A minibinder against a Spo0A homolog, edit by edit

Our starting design is a small helical protein, modelled with its second and third helices lying against the target, a bacterial stage 0 sporulation protein A homolog.

The starting binder reads: MSKFIELFGFKGDEIFKMAVNLVEEYYEDYKNGEIDVEDVKYLIDILVEEYNTEDLKEFRKKLLKYLQ

The target reads: MEKKVLRILAIDDEEGVLTLLKFRLGKFGHEVITSNNGIDGIRKARMFEPDLILLDLVMPGMSGFRVCELLKSYKKTKDIPIFIFTALDRLEDVERAFEKGADDYIVKPFEVVTINNTIENKFSMFIEKAEYKADFQERRRETSEE

Every structure and every effect on binding here comes from computation, with nothing measured in the laboratory.

The binder's M18, L22, Y26, L43, I46, L47 and Y51 cover a largely hydrophobic patch made of the target's I39, I42, M62 and L70. Around it, binder acids meet target bases: E25 and D29 pair with R46, D29 and E34 with K76, and E49 and E50 with R66. Each candidate is made from the best design so far, which we call the template, and is compared with it.

We begin with E34R, and following this edit the complex is predicted to be less stable. In the binder's loop, E34 forms a salt bridge with the target's K76. Arginine gives that up and only grazes the target's K75, probably a poor trade beside these lysines.

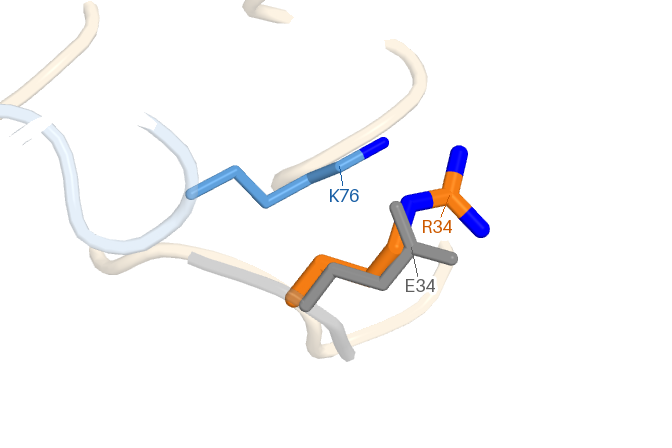
E34R near the target's K76, with the old side chain gray, the new one orange and target residues blue. Dashes in these pictures mark polar contacts in a single prediction; the discussion ignores those that don't recur across predictions.

In simulations, the L22E candidate is predicted to bind far less favorably than the template. L22, on the second helix, nestles against the target's I39, I42 and R43. With glutamate, no reliable binding arrangement emerges, perhaps because burying a charge beside isoleucines costs more than the nearby arginine can repay.

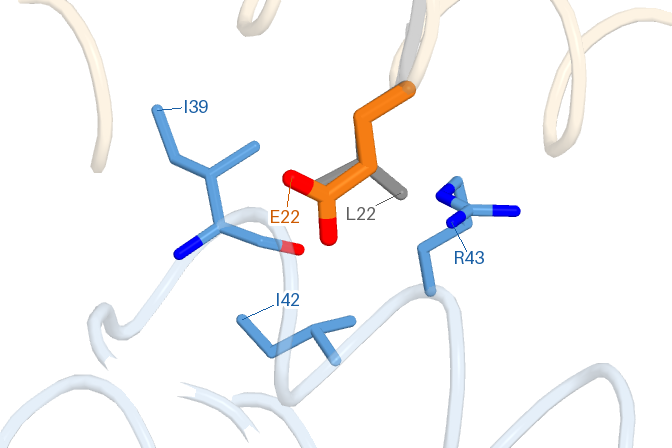
L22E laid onto the earlier design's pose, with the target's I39, I42 and R43.

Y26G+Y51W produces much looser predicted binding. The binder's Y26 rests against the target's I42, R46 and Y74, and its Y51 against I39, G61 and M62. The candidate cannot be placed with certainty. Glycine removes a ring and tends to weaken helices, while tryptophan needs extra room, so either could be responsible.

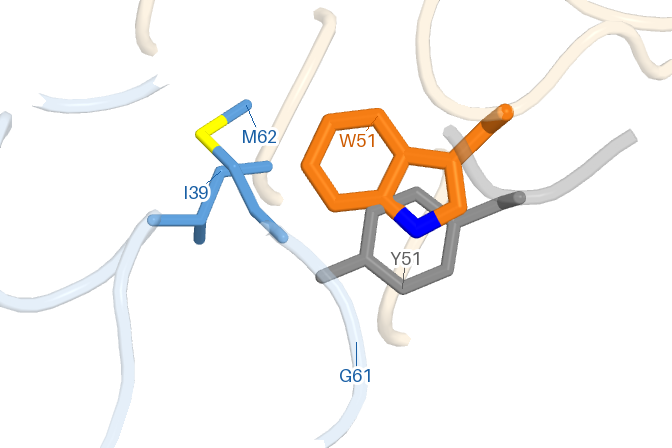
Y51W with the target's I39, G61 and M62.

When you put Y42D into the binder, predicted affinity falls. This third-helix tyrosine hydrogen bonds to the target's E69 and lies against E69, L70 and S73. Aspartate keeps no lasting contact, likely being too short and also repelled by E69. Elsewhere, the binder's Y26 loses the target's I42, and its D29 loses the bridge to K76.

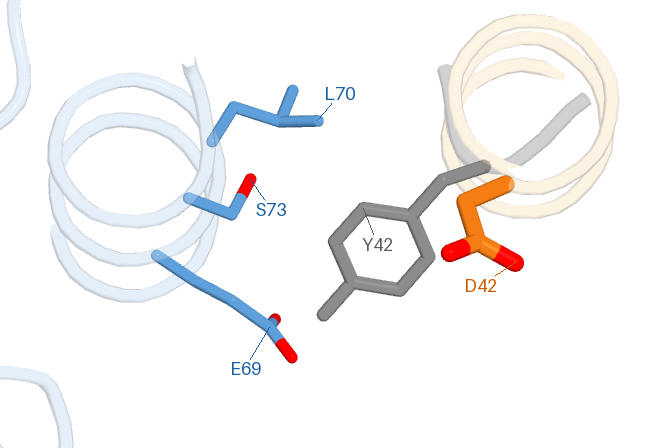
Y42D with the target's E69, L70 and S73.

The L22M+L47K candidate's modelled binding badly underperforms the template. Both leucines touch the target's I39, with L47 reaching M62 from the third helix, and the new complex has no dependable geometry. A lysine in this greasy patch is the natural suspect, but we cannot separate its effect from the methionine's.

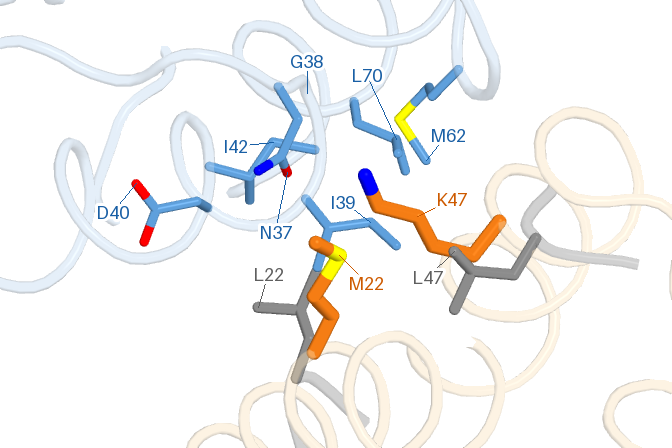
L22M+L47K laid onto the earlier design's pose, with target residues including I39, I42, M62 and L70.

Given E25I, the candidate is expected to surpass the template in binding. On the second helix, E25 touches the target's R43 and R46, making a salt bridge and a backbone hydrogen bond with the latter. Isoleucine keeps only the contact with R43. The binder's Y26, D29 and Y42 also let go of the target's I42, K76 and S73, respectively. Nonpolar contact along the arginine's stem may help, though these contacts hardly explain the gain. E25I enters the template.

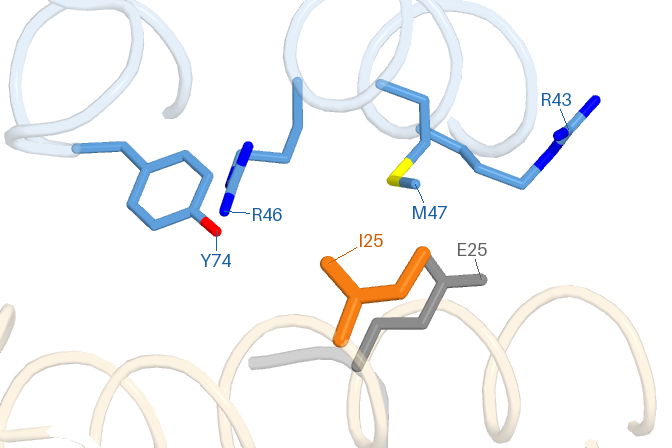
E25I with the target's R43, R46, M47 and Y74.

Following L47H, the complex is predicted to be far less stable. Leucine's fit against the target's I39 and M62 gives way to an uncertain placement of the binder. This time position 47 changes alone, and the result suggests that a polar ring suits this hydrophobic spot poorly.

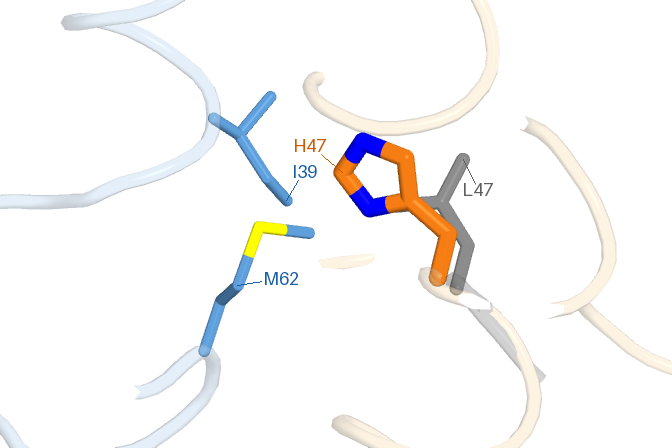
L47H laid onto the earlier design's pose, with the target's I39 and M62.

In simulations, the E14K candidate is predicted to bind more favorably than the template. Neither residue at this second-helix position keeps in touch with the target, so direct contacts offer no explanation. The effect might come through overall charge or the binder's own fold. We carry E14K forward alongside E25I.

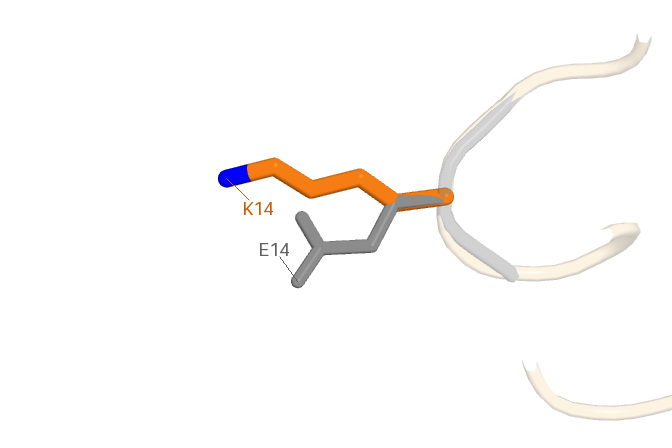
E14K, with no target residue close enough to be drawn.

E50W in the binder produces much looser predicted binding. From the third helix, E50 leans on the target's M62 and R66 and forms a salt bridge with that arginine. Tryptophan leaves the complex without a trustworthy arrangement, plausibly because it adds bulk and cannot pair with the charge.

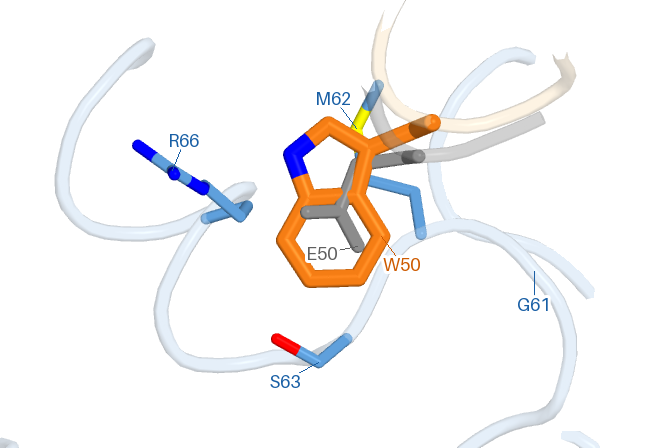
E50W with the target's G61, M62, S63 and R66.

When you put I25D into the binder, predicted affinity falls sharply. In the current template, I25 lies against the target's R43 and M47. Aspartate bridges to R43 and touches R46, and the binder's D29 regains its bridge to K76, but the M47 contact goes. So added salt bridges need not help. Since isoleucine also beats glutamate here, the position seems to prefer nonpolar surface to an acid.

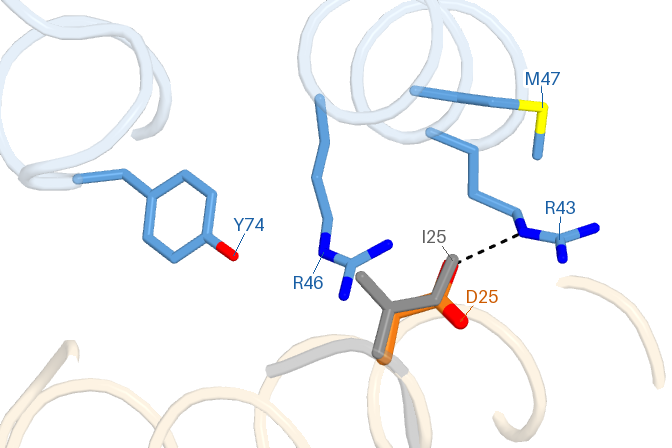
I25D with the target's R43, R46, M47 and Y74.

The M18L+N21A candidate's modelled binding underperforms the template by a wide margin. On the second helix, M18 sits against the target's I39 and D40, while N21 brushes R43. Leucine only skims N37, I39 and D40, and alanine makes no sustained contact. Shorter reach may be the trouble, though neither edit is tested alone.

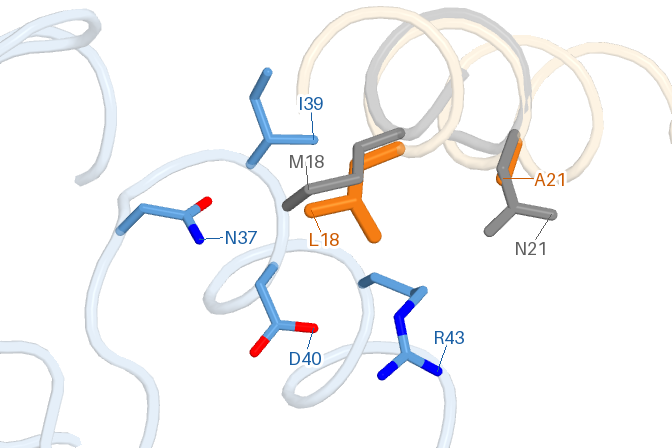
M18L+N21A with the target's N37, I39, D40 and R43.

Given D39E+Y42M, the candidate is expected to surpass the template in binding. On the third helix, D39 only grazes the target's S73, whereas the longer glutamate hydrogen bonds to the backbone of K75. Methionine gives up tyrosine's hydrogen bond to the target's E69 and its contact with L70, settling against E69 and S73. Meanwhile the binder's D36 gains a salt bridge to K75, and its Y26 recovers the target's I42. The pair may seat this edge better. The credit belongs to them jointly, and both join the template.

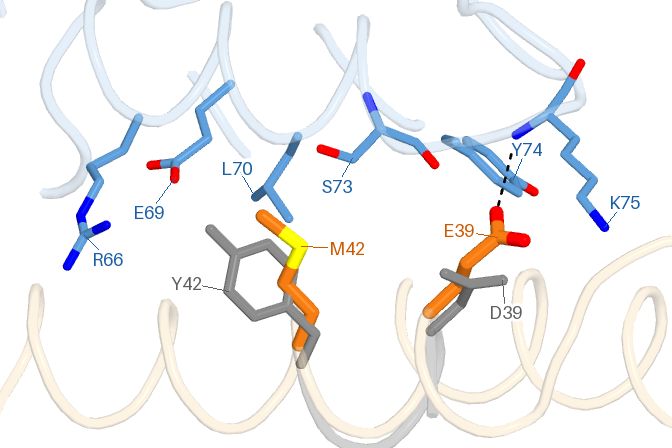
D39E+Y42M with the target's R66, E69, L70, S73, Y74 and K75.

Following E50K, the complex is predicted to be much less stable. In this template, E50 hydrogen bonds to the backbone of the target's S63, besides touching M62 and pairing with R66. Lysine yields no convincing placement, as we might expect of a positive charge facing an arginine.

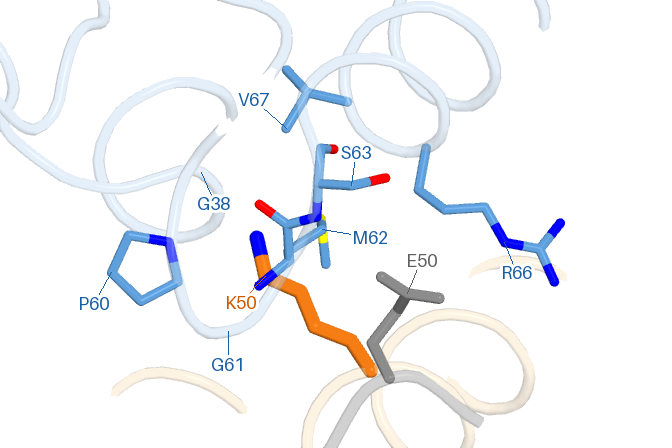
E50K laid onto the earlier design's pose, with target residues including M62, S63 and R66.

In simulations, the E50R candidate is predicted to bind far less favorably than the template. Again the binder's position is unresolved. Tryptophan, lysine and arginine all lack glutamate's carboxylate, which suggests that this site needs a group able to accept a hydrogen bond from the target's S63 backbone and pair with R66.

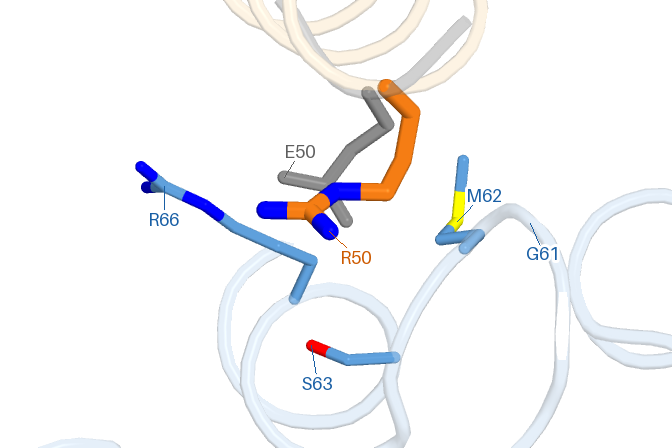
E50R with the target's G61, M62, S63 and R66.

E39K in the binder produces much looser predicted binding. The hydrogen bond to the target's K75 backbone disappears, and lysine just brushes S73. The binder's M42 gains the target's L70, but its D36, M18 and Y26 lose the target's K75, I39 and I42, respectively. Repulsion near K75 may shift the whole binder.

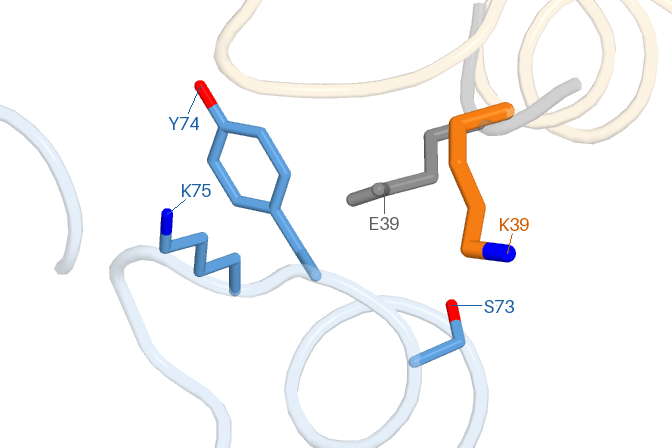
E39K with the target's S73, Y74 and K75.

When you put E34Q+L43Y into the binder, predicted affinity falls steeply. In the template, E34 touches and pairs with the target's K76, and the third helix's L43 rests against L70. The candidate finds no dependable binding arrangement. Lost charge, crowding by tyrosine, or both could be the cause.

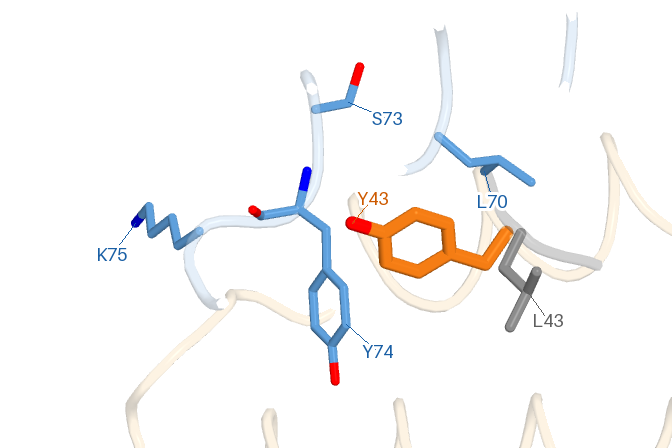
L43Y laid onto the earlier design's pose, with the target's L70, S73, Y74 and K75.

The M42F candidate's modelled binding roughly parallels the template. Phenylalanine keeps methionine's contacts with the target's E69 and S73 and adds L70, with no clear benefit. Recalling the aspartate result, we can infer that this position favors a sizeable uncharged side chain and is flexible about shape. M42 stays.

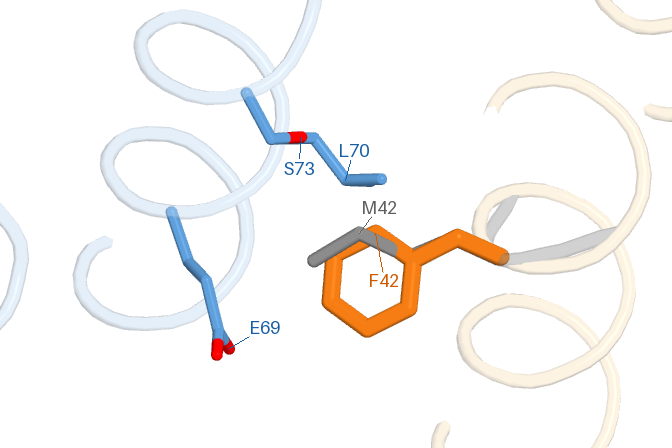
M42F with the target's E69, L70 and S73.

Given D29N, the candidate is expected to fall far short of the template in binding. On the second helix, D29 forms a salt bridge with the target's R46 and a hydrogen bond with Y74. Asparagine is nearly the same shape, yet the complex becomes uncertain, which points to the negative charge mattering.

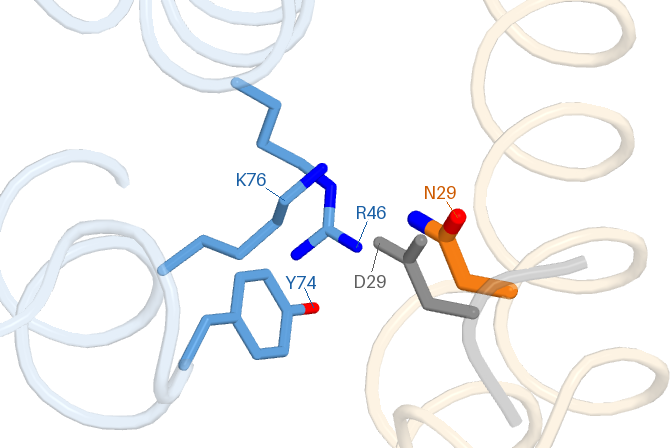
D29N with the target's R46, Y74 and K76.

Following D29E, the complex is predicted to be far less stable. Glutamate keeps the charge but adds a carbon, and no reliable arrangement appears. Taken with asparagine, this suggests that meeting the target's R46 and Y74 takes both an acid and the right length.

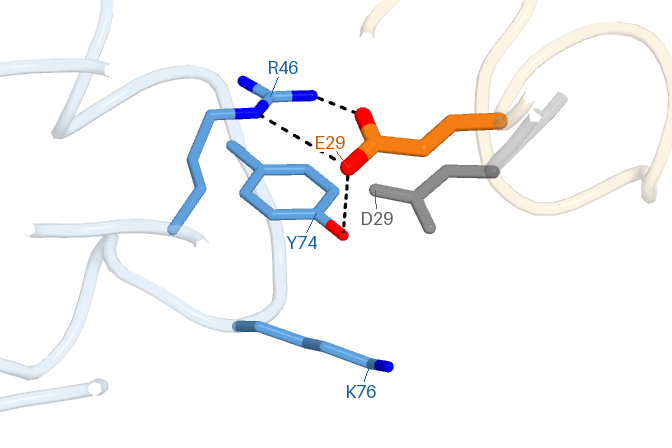
D29E with the target's R46, Y74 and K76.

The best design overall is therefore E14K+E25I+D39E+Y42M. It is predicted to bind far better than the starting design, and its interface is modelled with confidence.

Its sequence is: MSKFIELFGFKGDKIFKMAVNLVEIYYEDYKNGEIDVEEVKMLIDILVEEYNTEDLKEFRKKLLKYLQ

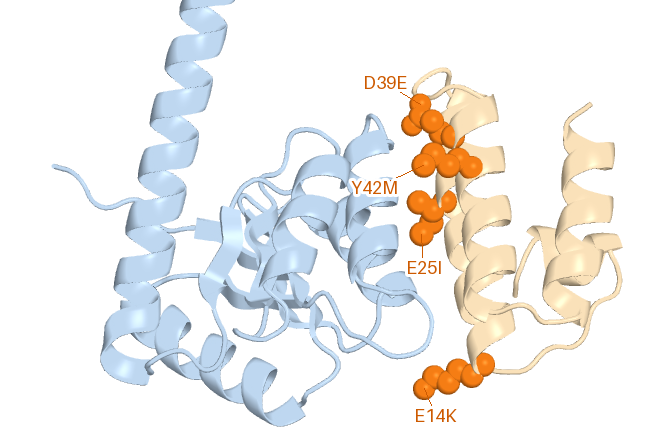
The final complex, with the target pale blue, the binder pale orange and side chains that differ from the start as orange spheres.

So what does this target want? The predictions favor a hydrophobic center, with the binder's L22 and L47 against the target's I39, I42 and M62. A glutamate at 22 or a histidine at 47 is costly. The binder's M18, Y26, L43 and Y51 extend that surface and are sensible to keep, although they are only ever changed in pairs of edits.

At the rim, the predictions favor precisely placed acids on the binder: aspartate at 29 for the target's R46 and Y74, glutamate at 50 for R66 and the S63 backbone, and glutamates at 34 and 39 near K76 and K75. Avoid positive charges at 34, 39 and 50, a bulky ring like tryptophan at 50, and even the conservative swaps at 29.

Finally, a nearby arginine does not always call for an acid. The predictions favor isoleucine at binder position 25, beside the target's R43. They also favor methionine or phenylalanine at 42, where aspartate is best avoided, and lysine at 14, for reasons the contacts leave open.